User: The target is small ribosomal subunit protein bS6 from Candidatus Gottesmanbacteria: MQRKYELMLVLRPDFGIEEKPIREFVKKVSGDREVVELTIMGKKRLAYTIKKQTEGVYVAVTIAGPALKVVELEKQFKQGTDVLRYLLIVKE

The starting nanobody, numbered sequentially along its chain, is: ELQLVESGGGLVQAGGSLTVSCAASGSFSYYIDMGWSRQAPGKERELVAEITSSGSTNYADTVKGRFTISRDNAKNTLYLQMNSLKPEDTAMYYCAALAVNLGVRQFDPYWGQGTQVTVSG

The two are predicted to dock like this:
Amino acid sequence: MQRKYELMLVLRPDFGIEEKPIREFVKKVSGDREVVELTIMGKKRLAYTIKKQTEGVYVAVTIAGPALKVVELEKQFKQGTDVLRYLLIVKE
Amino acid sequence: ELQLVESGGGLVQAGGSLTVSCAASGSFSYYIDMGWSRQAPGKERELVAEITSSGSTNYADTVKGRFTISRDNAKNTLYLQMNSLKPEDTAMYYCAALAVNLGVRQFDPYWGQGTQVTVSG
């Protein structure tokens, strides 16, 4: 069954706003799925300090393909240092 | 757009209690996180407390056990109950949110203008 997701990311500020590194990160997260749309919204202030950061790189991604293993994805984000906040929305 | 308006600040004696509120209004899909931060004169703004959309809470060590964050989803209002107040709690308290608008594929930080809490004694 094909699924469509919106993935909202707030990345650590020193990740930068360059498309190539961000797209590589997003492709790693999406695996065998298509990245339908990727929007790098830029570096913005955070609503409040997160992990001593006052800014983050905001990225919105549309992903389509086989169902994501959501629990595994969340574990990956929590184990890494790249993602300050995220939201994953299942669409159909 | 989302608007956040804080209220309930004021002057209180050390050891006292105060509740500050944050009313949220506007058009948005939902919040991701909401929280309170504070800034005392000459100091950097610091996180005080946060609450996620699922209800998980987190507190700064300096306020843990004294402050309680809560949210009334029916009224779109965020609260911070502050007990056992100390002079070092004196600051401008800001409500903040990270909100998503799926209609335009946008998420942004929002914050209010702040409410002053002053603890004397």

All structures and binding outcomes here are computational estimates, with no measurements behind them.

The first design changes binder threonine 57 to leucine. Thr57, in CDR2, has no stable contact with the target. What happens?

Model: Predicted binding is improved, and this design becomes the template. Leu57 makes no lasting contact either, although binder Leu102 now rests against target Glu6. The contacts do not clearly explain the gain.

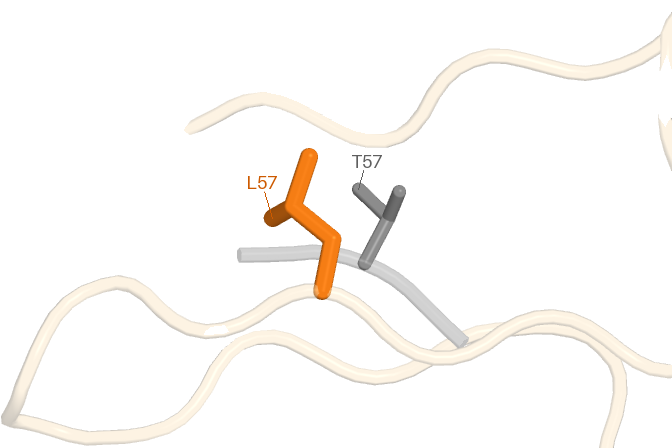
Threonine 57 to leucine, with the old side chain gray and the new one orange; target residues, blue in close-ups, are too distant to appear here. Each close-up shows one of several predicted models, with close polar atoms joined by dashes; the text follows the consensus of the predictions, so the two can differ.

User: What about glutamate 50 to isoleucine in CDR2? Glu50 lies against target Tyr48, hydrogen-bonds to it, and forms a salt bridge with target Arg85.

Model: The calculation disfavors it. Isoleucine still touches Tyr48, but its hydrocarbon side chain can make neither polar interaction, which probably accounts for the loss.

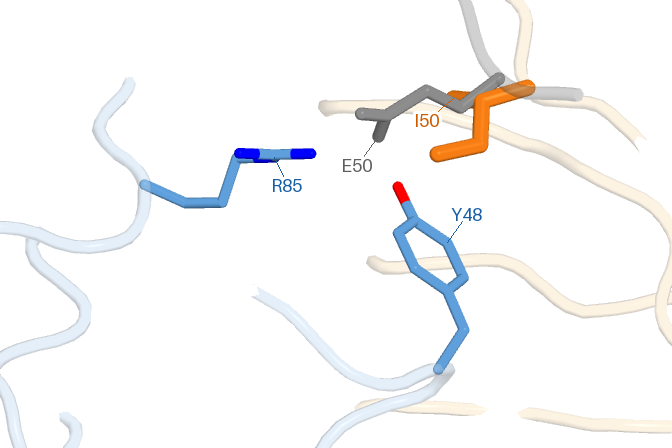
Glutamate 50 to isoleucine, with target Tyr48 and Arg85.

User: Asp33 in CDR1 also pairs with target Arg85. How does aspartate 33 to asparagine fare?

Model: Predicted binding is essentially unchanged, so the template stays. Asn33 loses the salt bridge but touches Arg85 and hydrogen-bonds to target Tyr48, perhaps an even trade.

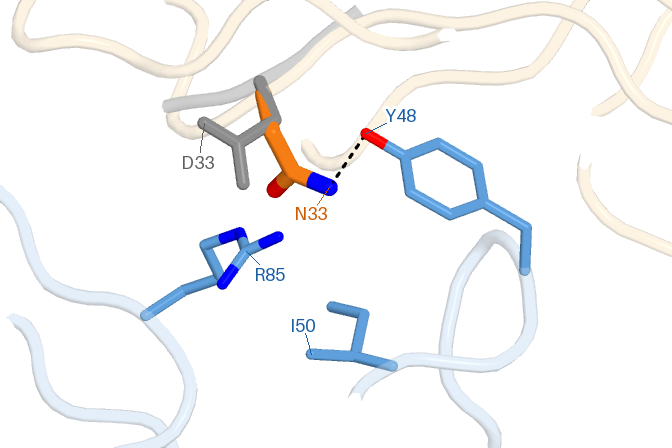
Aspartate 33 to asparagine, with target Tyr48, Ile50 and Arg85.

User: And glycine 35 to leucine? Binder Gly35 only grazes target Tyr48.

Model: Predicted binding is reduced. Leu35 presses on Tyr48, but binder Glu50 stops packing against that ring and binder Ala96 leaves target Ala47. The added bulk seems to displace its neighbors.

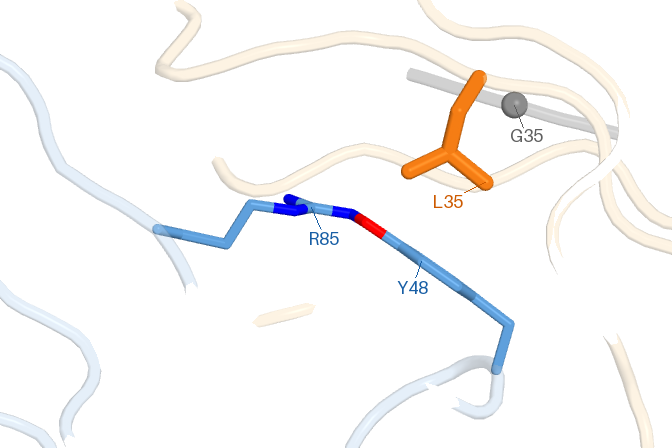
Glycine 35 to leucine, with target Tyr48 and Arg85.

User: The next design combines tyrosine 31 to phenylalanine, asparagine 58 to arginine and phenylalanine 107 to isoleucine. Binder Tyr31 brushes target Leu87, and Asn58 has no stable partner. Phe107 in CDR3 covers target Met8, Leu9, Val10, Met41 and Tyr58, with a backbone hydrogen bond to Lys44.

Model: This combination is favored by the calculation and becomes the template. Phe31 and Arg58 engage the target as little as their predecessors, while Ile107 keeps Met8, Met41, Tyr58 and the backbone bond. New hydrogen bonds join the backbone of binder Met34 to target Tyr48, and binder Gln106 to target Lys44. The loops may settle better, but no single mutation can be credited.

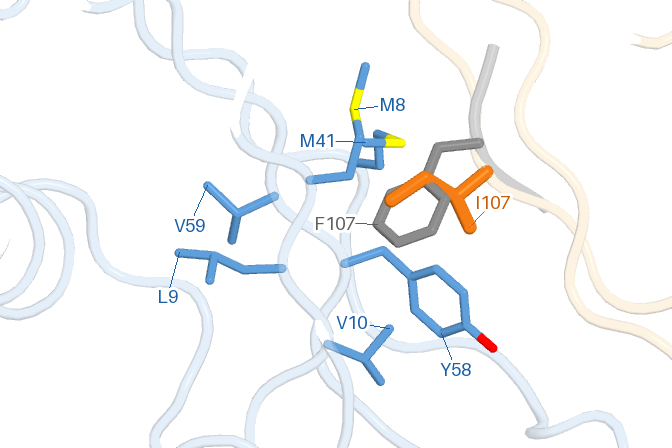
Phenylalanine 107 to isoleucine, with target residues including Met8, Met41 and Tyr58.

User: Binder Asp108 forms a salt bridge with target Lys44. What does aspartate 108 to glycine do?

Model: It reduces predicted binding. Gly108 merely skims target Tyr58, and binder Gln106 and Ile107 also lose their hydrogen bonds to Lys44. Glycine's flexibility may loosen this stretch of CDR3.

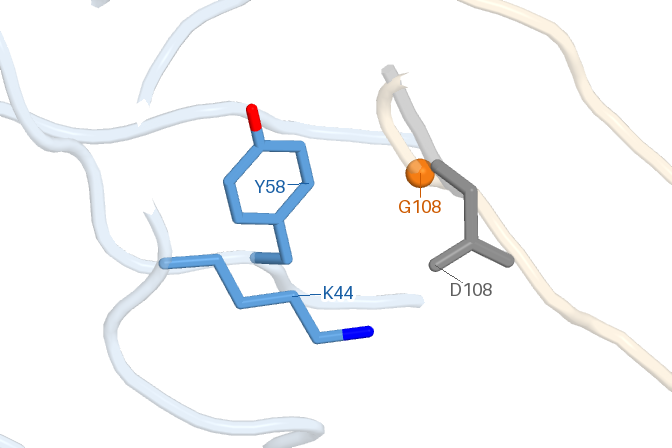
Aspartate 108 to glycine, with target Lys44 and Tyr58.

User: Consider glutamate 50 to tyrosine, valine 100 to phenylalanine and isoleucine 107 to alanine together. Glu50 engages target Tyr48 and Arg85, Val100 touches target Met8, and Ile107 sits on Met8, Met41 and Tyr58.

Model: Predicted binding is about the same, and the template is kept. Tyr50 touches both old partners and hydrogen-bonds to Arg85. Phe100 spreads across target Glu6, Met8, Ala60, Leu87 and Ile89, while Ala107 gives up Met41. Gains and losses may cancel, though their shares cannot be separated.

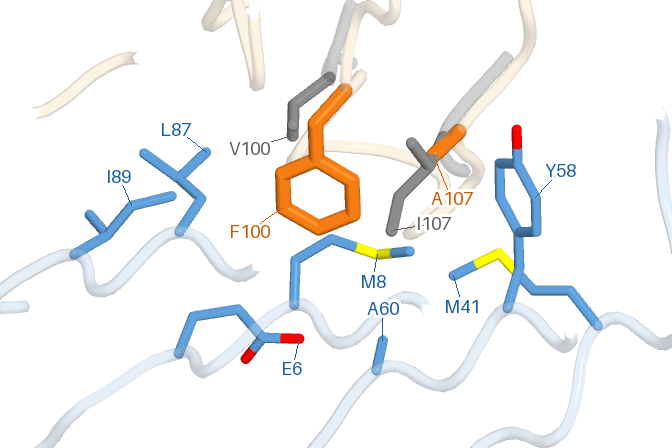
Isoleucine 107 to alanine and valine 100 to phenylalanine, with target residues including Met8, Met41, Leu87 and Ile89.

User: What about valine 100 to threonine alone, at that contact with target Met8?

Model: Predicted binding is sharply reduced. Thr100 hardly reaches target Met8 or Leu87. Threonine is close to valine in size, so the likely problem is a hydroxyl group facing a hydrophobic patch.

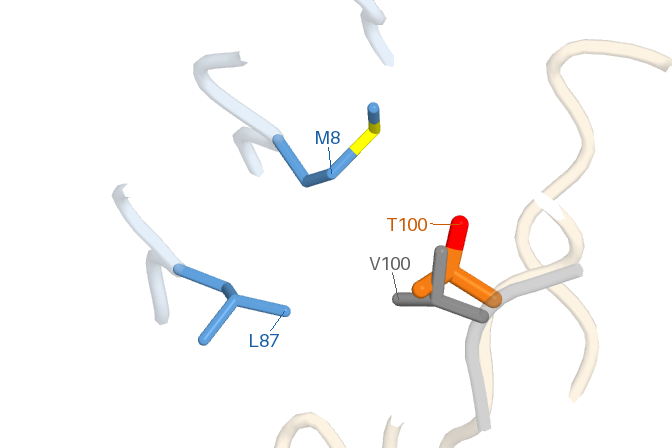
Valine 100 to threonine, with target Met8 and Leu87.

User: In the current template, Asp33 touches and hydrogen-bonds to target Tyr48 while pairing with Arg85. How does aspartate 33 to glycine fare?

Model: Predicted binding is greatly improved, making this the new template. Gly33 bonds to Tyr48 through its backbone, binder Arg58 gains a hydrogen bond to the backbone of target Thr49, and binder Pro109 meets target Tyr58. Since asparagine removes the charge without benefit in an earlier template, the gain plausibly comes from a closer fit without any side chain.

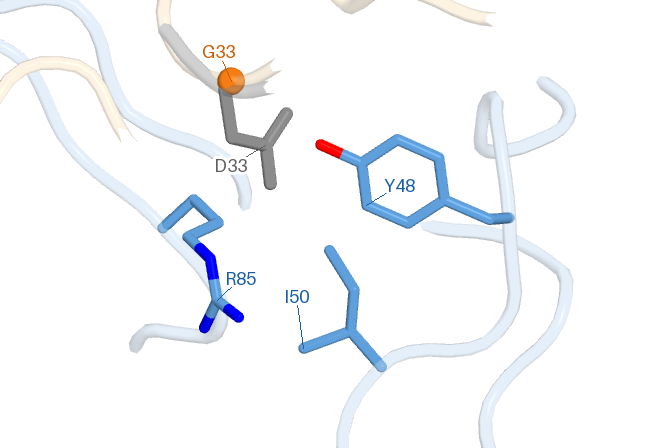
Aspartate 33 to glycine, with target Tyr48, Ile50 and Arg85.

User: And aspartate 108 to glutamine, at the salt bridge with target Lys44?

Model: The calculation shows little change, so Asp108 stays. Gln108 makes only glancing contact with target Lys44 and Tyr58. The salt bridge thus appears dispensable, suggesting that glycine's penalty here comes from the backbone.

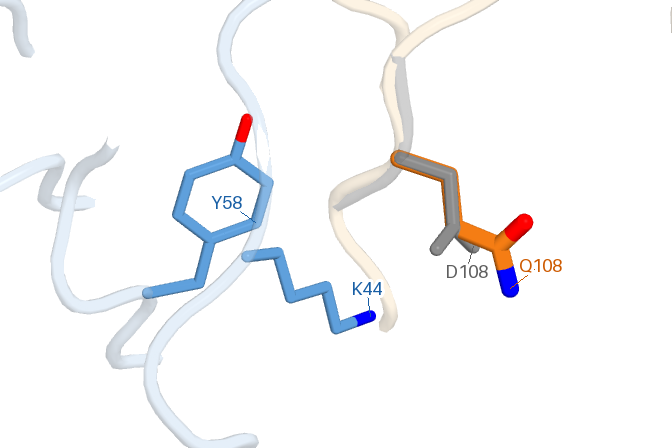
Aspartate 108 to glutamine, with target Lys44 and Tyr58.

User: What does glycine 35 to leucine do in this template? Gly35 still just brushes target Tyr48.

Model: It is strongly disfavored by the calculation. Leu35 contacts Tyr48, but binder Met34 and Leu47 lose their hold on that residue, and binder Arg58 lets go of target Thr49. Crowding again seems likely.

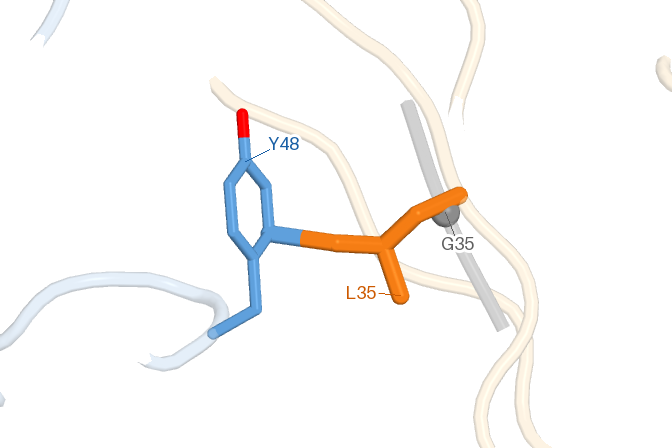
Glycine 35 to leucine, with target Tyr48.

User: Leu98 in CDR3 rests on target Ala47 and Tyr58. What follows from leucine 98 to tyrosine?

Model: Predicted binding is greatly reduced. Tyr98 adds contacts with target Leu46, Tyr48 and Ile50, and hydrogen-bonds to the backbone of Ala47 and Tyr48. However, binder Met34 and Arg58 lose their bonds to the same loop, so the larger ring may disturb the surrounding fit.

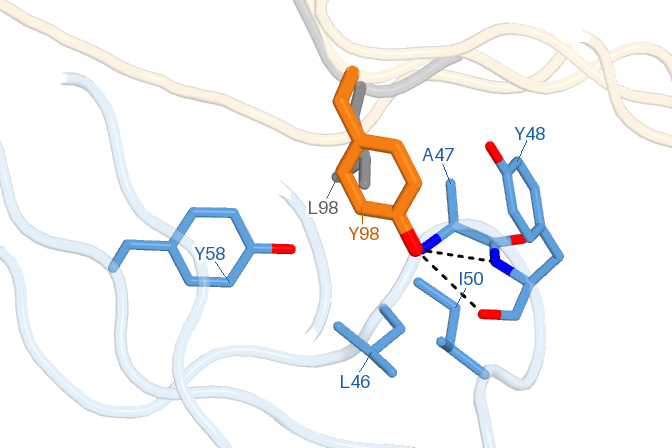
Leucine 98 to tyrosine, with target Leu46, Ala47, Tyr48, Ile50 and Tyr58.

User: How about leucine 102 to isoleucine? Leu102 touches target Glu6 and Ile89.

Model: Predicted binding is effectively unchanged, and the template stands. Ile102 retains Glu6 but loses Ile89, suggesting that this second contact matters little.

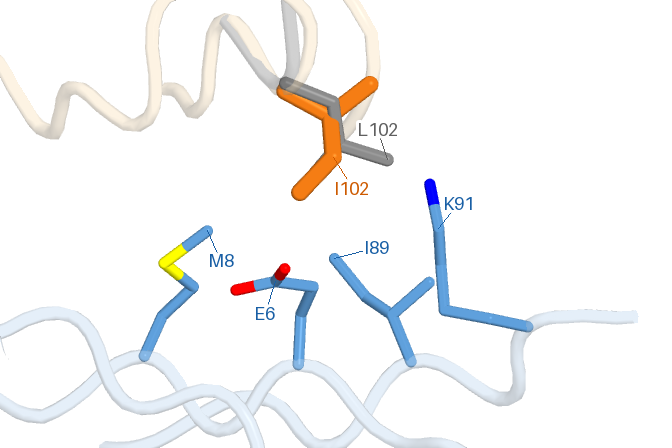
Leucine 102 to isoleucine, with target Glu6, Met8, Ile89 and Lys91.

User: Binder Gln106 leans on target Met41. What about glutamine 106 to lysine?

Model: The calculation has no clear preference, so Gln106 remains. Lys106 scarcely meets Met41, which implies that this packing contributes little.

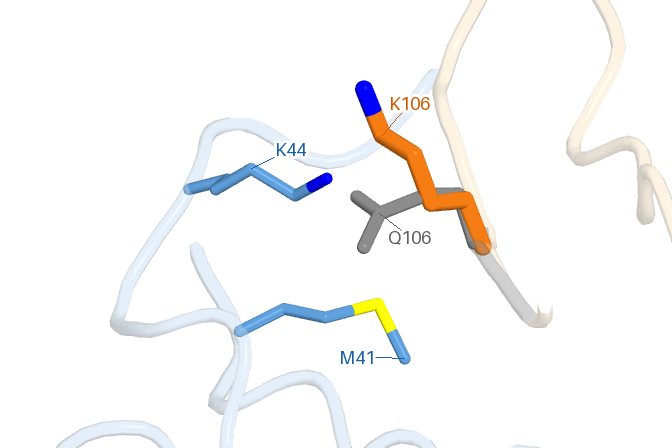
Glutamine 106 to lysine, with target Met41 and Lys44.

User: And proline 109 to glycine? Pro109 sits against target Ala47 and Tyr58.

Model: Predicted binding is reduced. Gly109 nearly loses both contacts, binder Leu98 comes off Tyr58, and the backbone bond from binder Ile107 to target Lys44 disappears. Proline probably supplies both packing surface and loop stiffness.

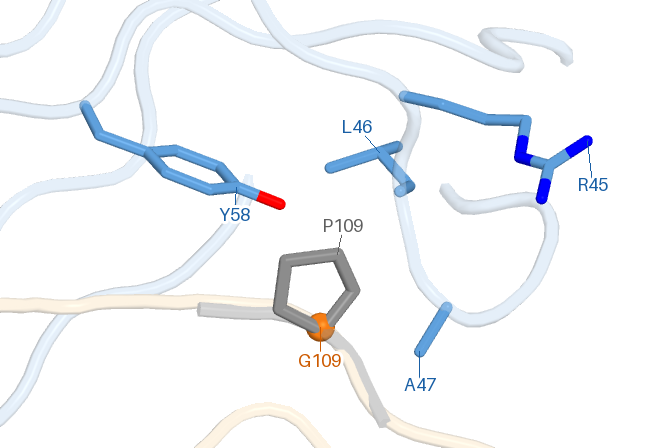
Proline 109 to glycine, with target Arg45, Leu46, Ala47 and Tyr58.

User: Another design combines serine 53 to glycine, glutamine 106 to glycine and isoleucine 107 to phenylalanine. Ser53 grazes target Leu87, Gln106 touches Met41, and Ile107 contacts Met8, Met41 and Tyr58.

Model: The calculation strongly disfavors it. Neither glycine holds a target contact, although Phe107 adds target Leu9, Val10 and Val59. Binder Thr52 also leaves target Arg85, and binder Leu102 leaves target Glu6. Extra flexibility or the bulkier ring could be responsible, but this design cannot tell them apart.

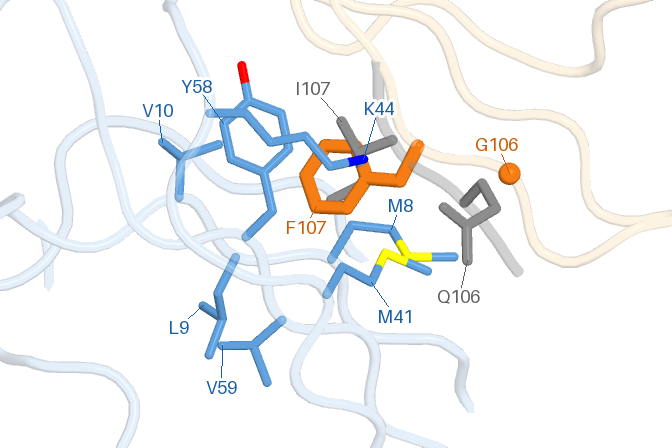
Isoleucine 107 to phenylalanine and glutamine 106 to glycine, with target residues including Met8, Met41, Lys44 and Tyr58.

User: Which design comes out best overall?

Model: It is the template carrying tyrosine 31 to phenylalanine, aspartate 33 to glycine, threonine 57 to leucine, asparagine 58 to arginine and phenylalanine 107 to isoleucine. Its predicted binding is greatly improved over the start, and its interface is modelled with confidence.

Its sequence is: ELQLVESGGGLVQAGGSLTVSCAASGSFSYFIGMGWSRQAPGKERELVAEITSSGSLRYADTVKGRFTISRDNAKNTLYLQMNSLKPEDTAMYYCAALAVNLGVRQIDPYWGQGTQVTVSG

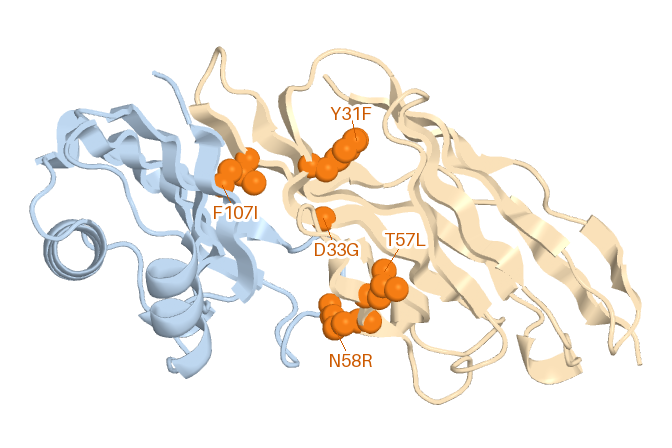
The final complex, with the target pale blue, the binder pale orange and side chains that differ from the start as orange spheres.

User: What does this target want from a binder?

Model: The predictions favor a close, uncrowded fit around target Tyr48. Glycines suit binder positions 33 and 35, with the backbones of Gly33 and Met34 bonding to that tyrosine. Position 50 appears to need a side chain that also makes a polar contact with target Arg85, as glutamate does.

On the target's strands, the predictions favor hydrophobic binder residues: Val100 and Ile107 on Met8, and Leu98 and Pro109 on Tyr58 and the nearby loop residue Ala47. Binder Tyr30 covers target Leu87 and Ile89, and binder Arg105 forms salt bridges with target Glu6 and Glu37, though no mutation tests either. Binder positions 102, 106 and 108 tolerate isoleucine, lysine and glutamine, respectively.

The calculation argues against bulk at position 35, tyrosine at 98, a polar group at 100 and glycine at 108 or 109. Added contacts tend to be disfavored when they cost existing ones around target Tyr48.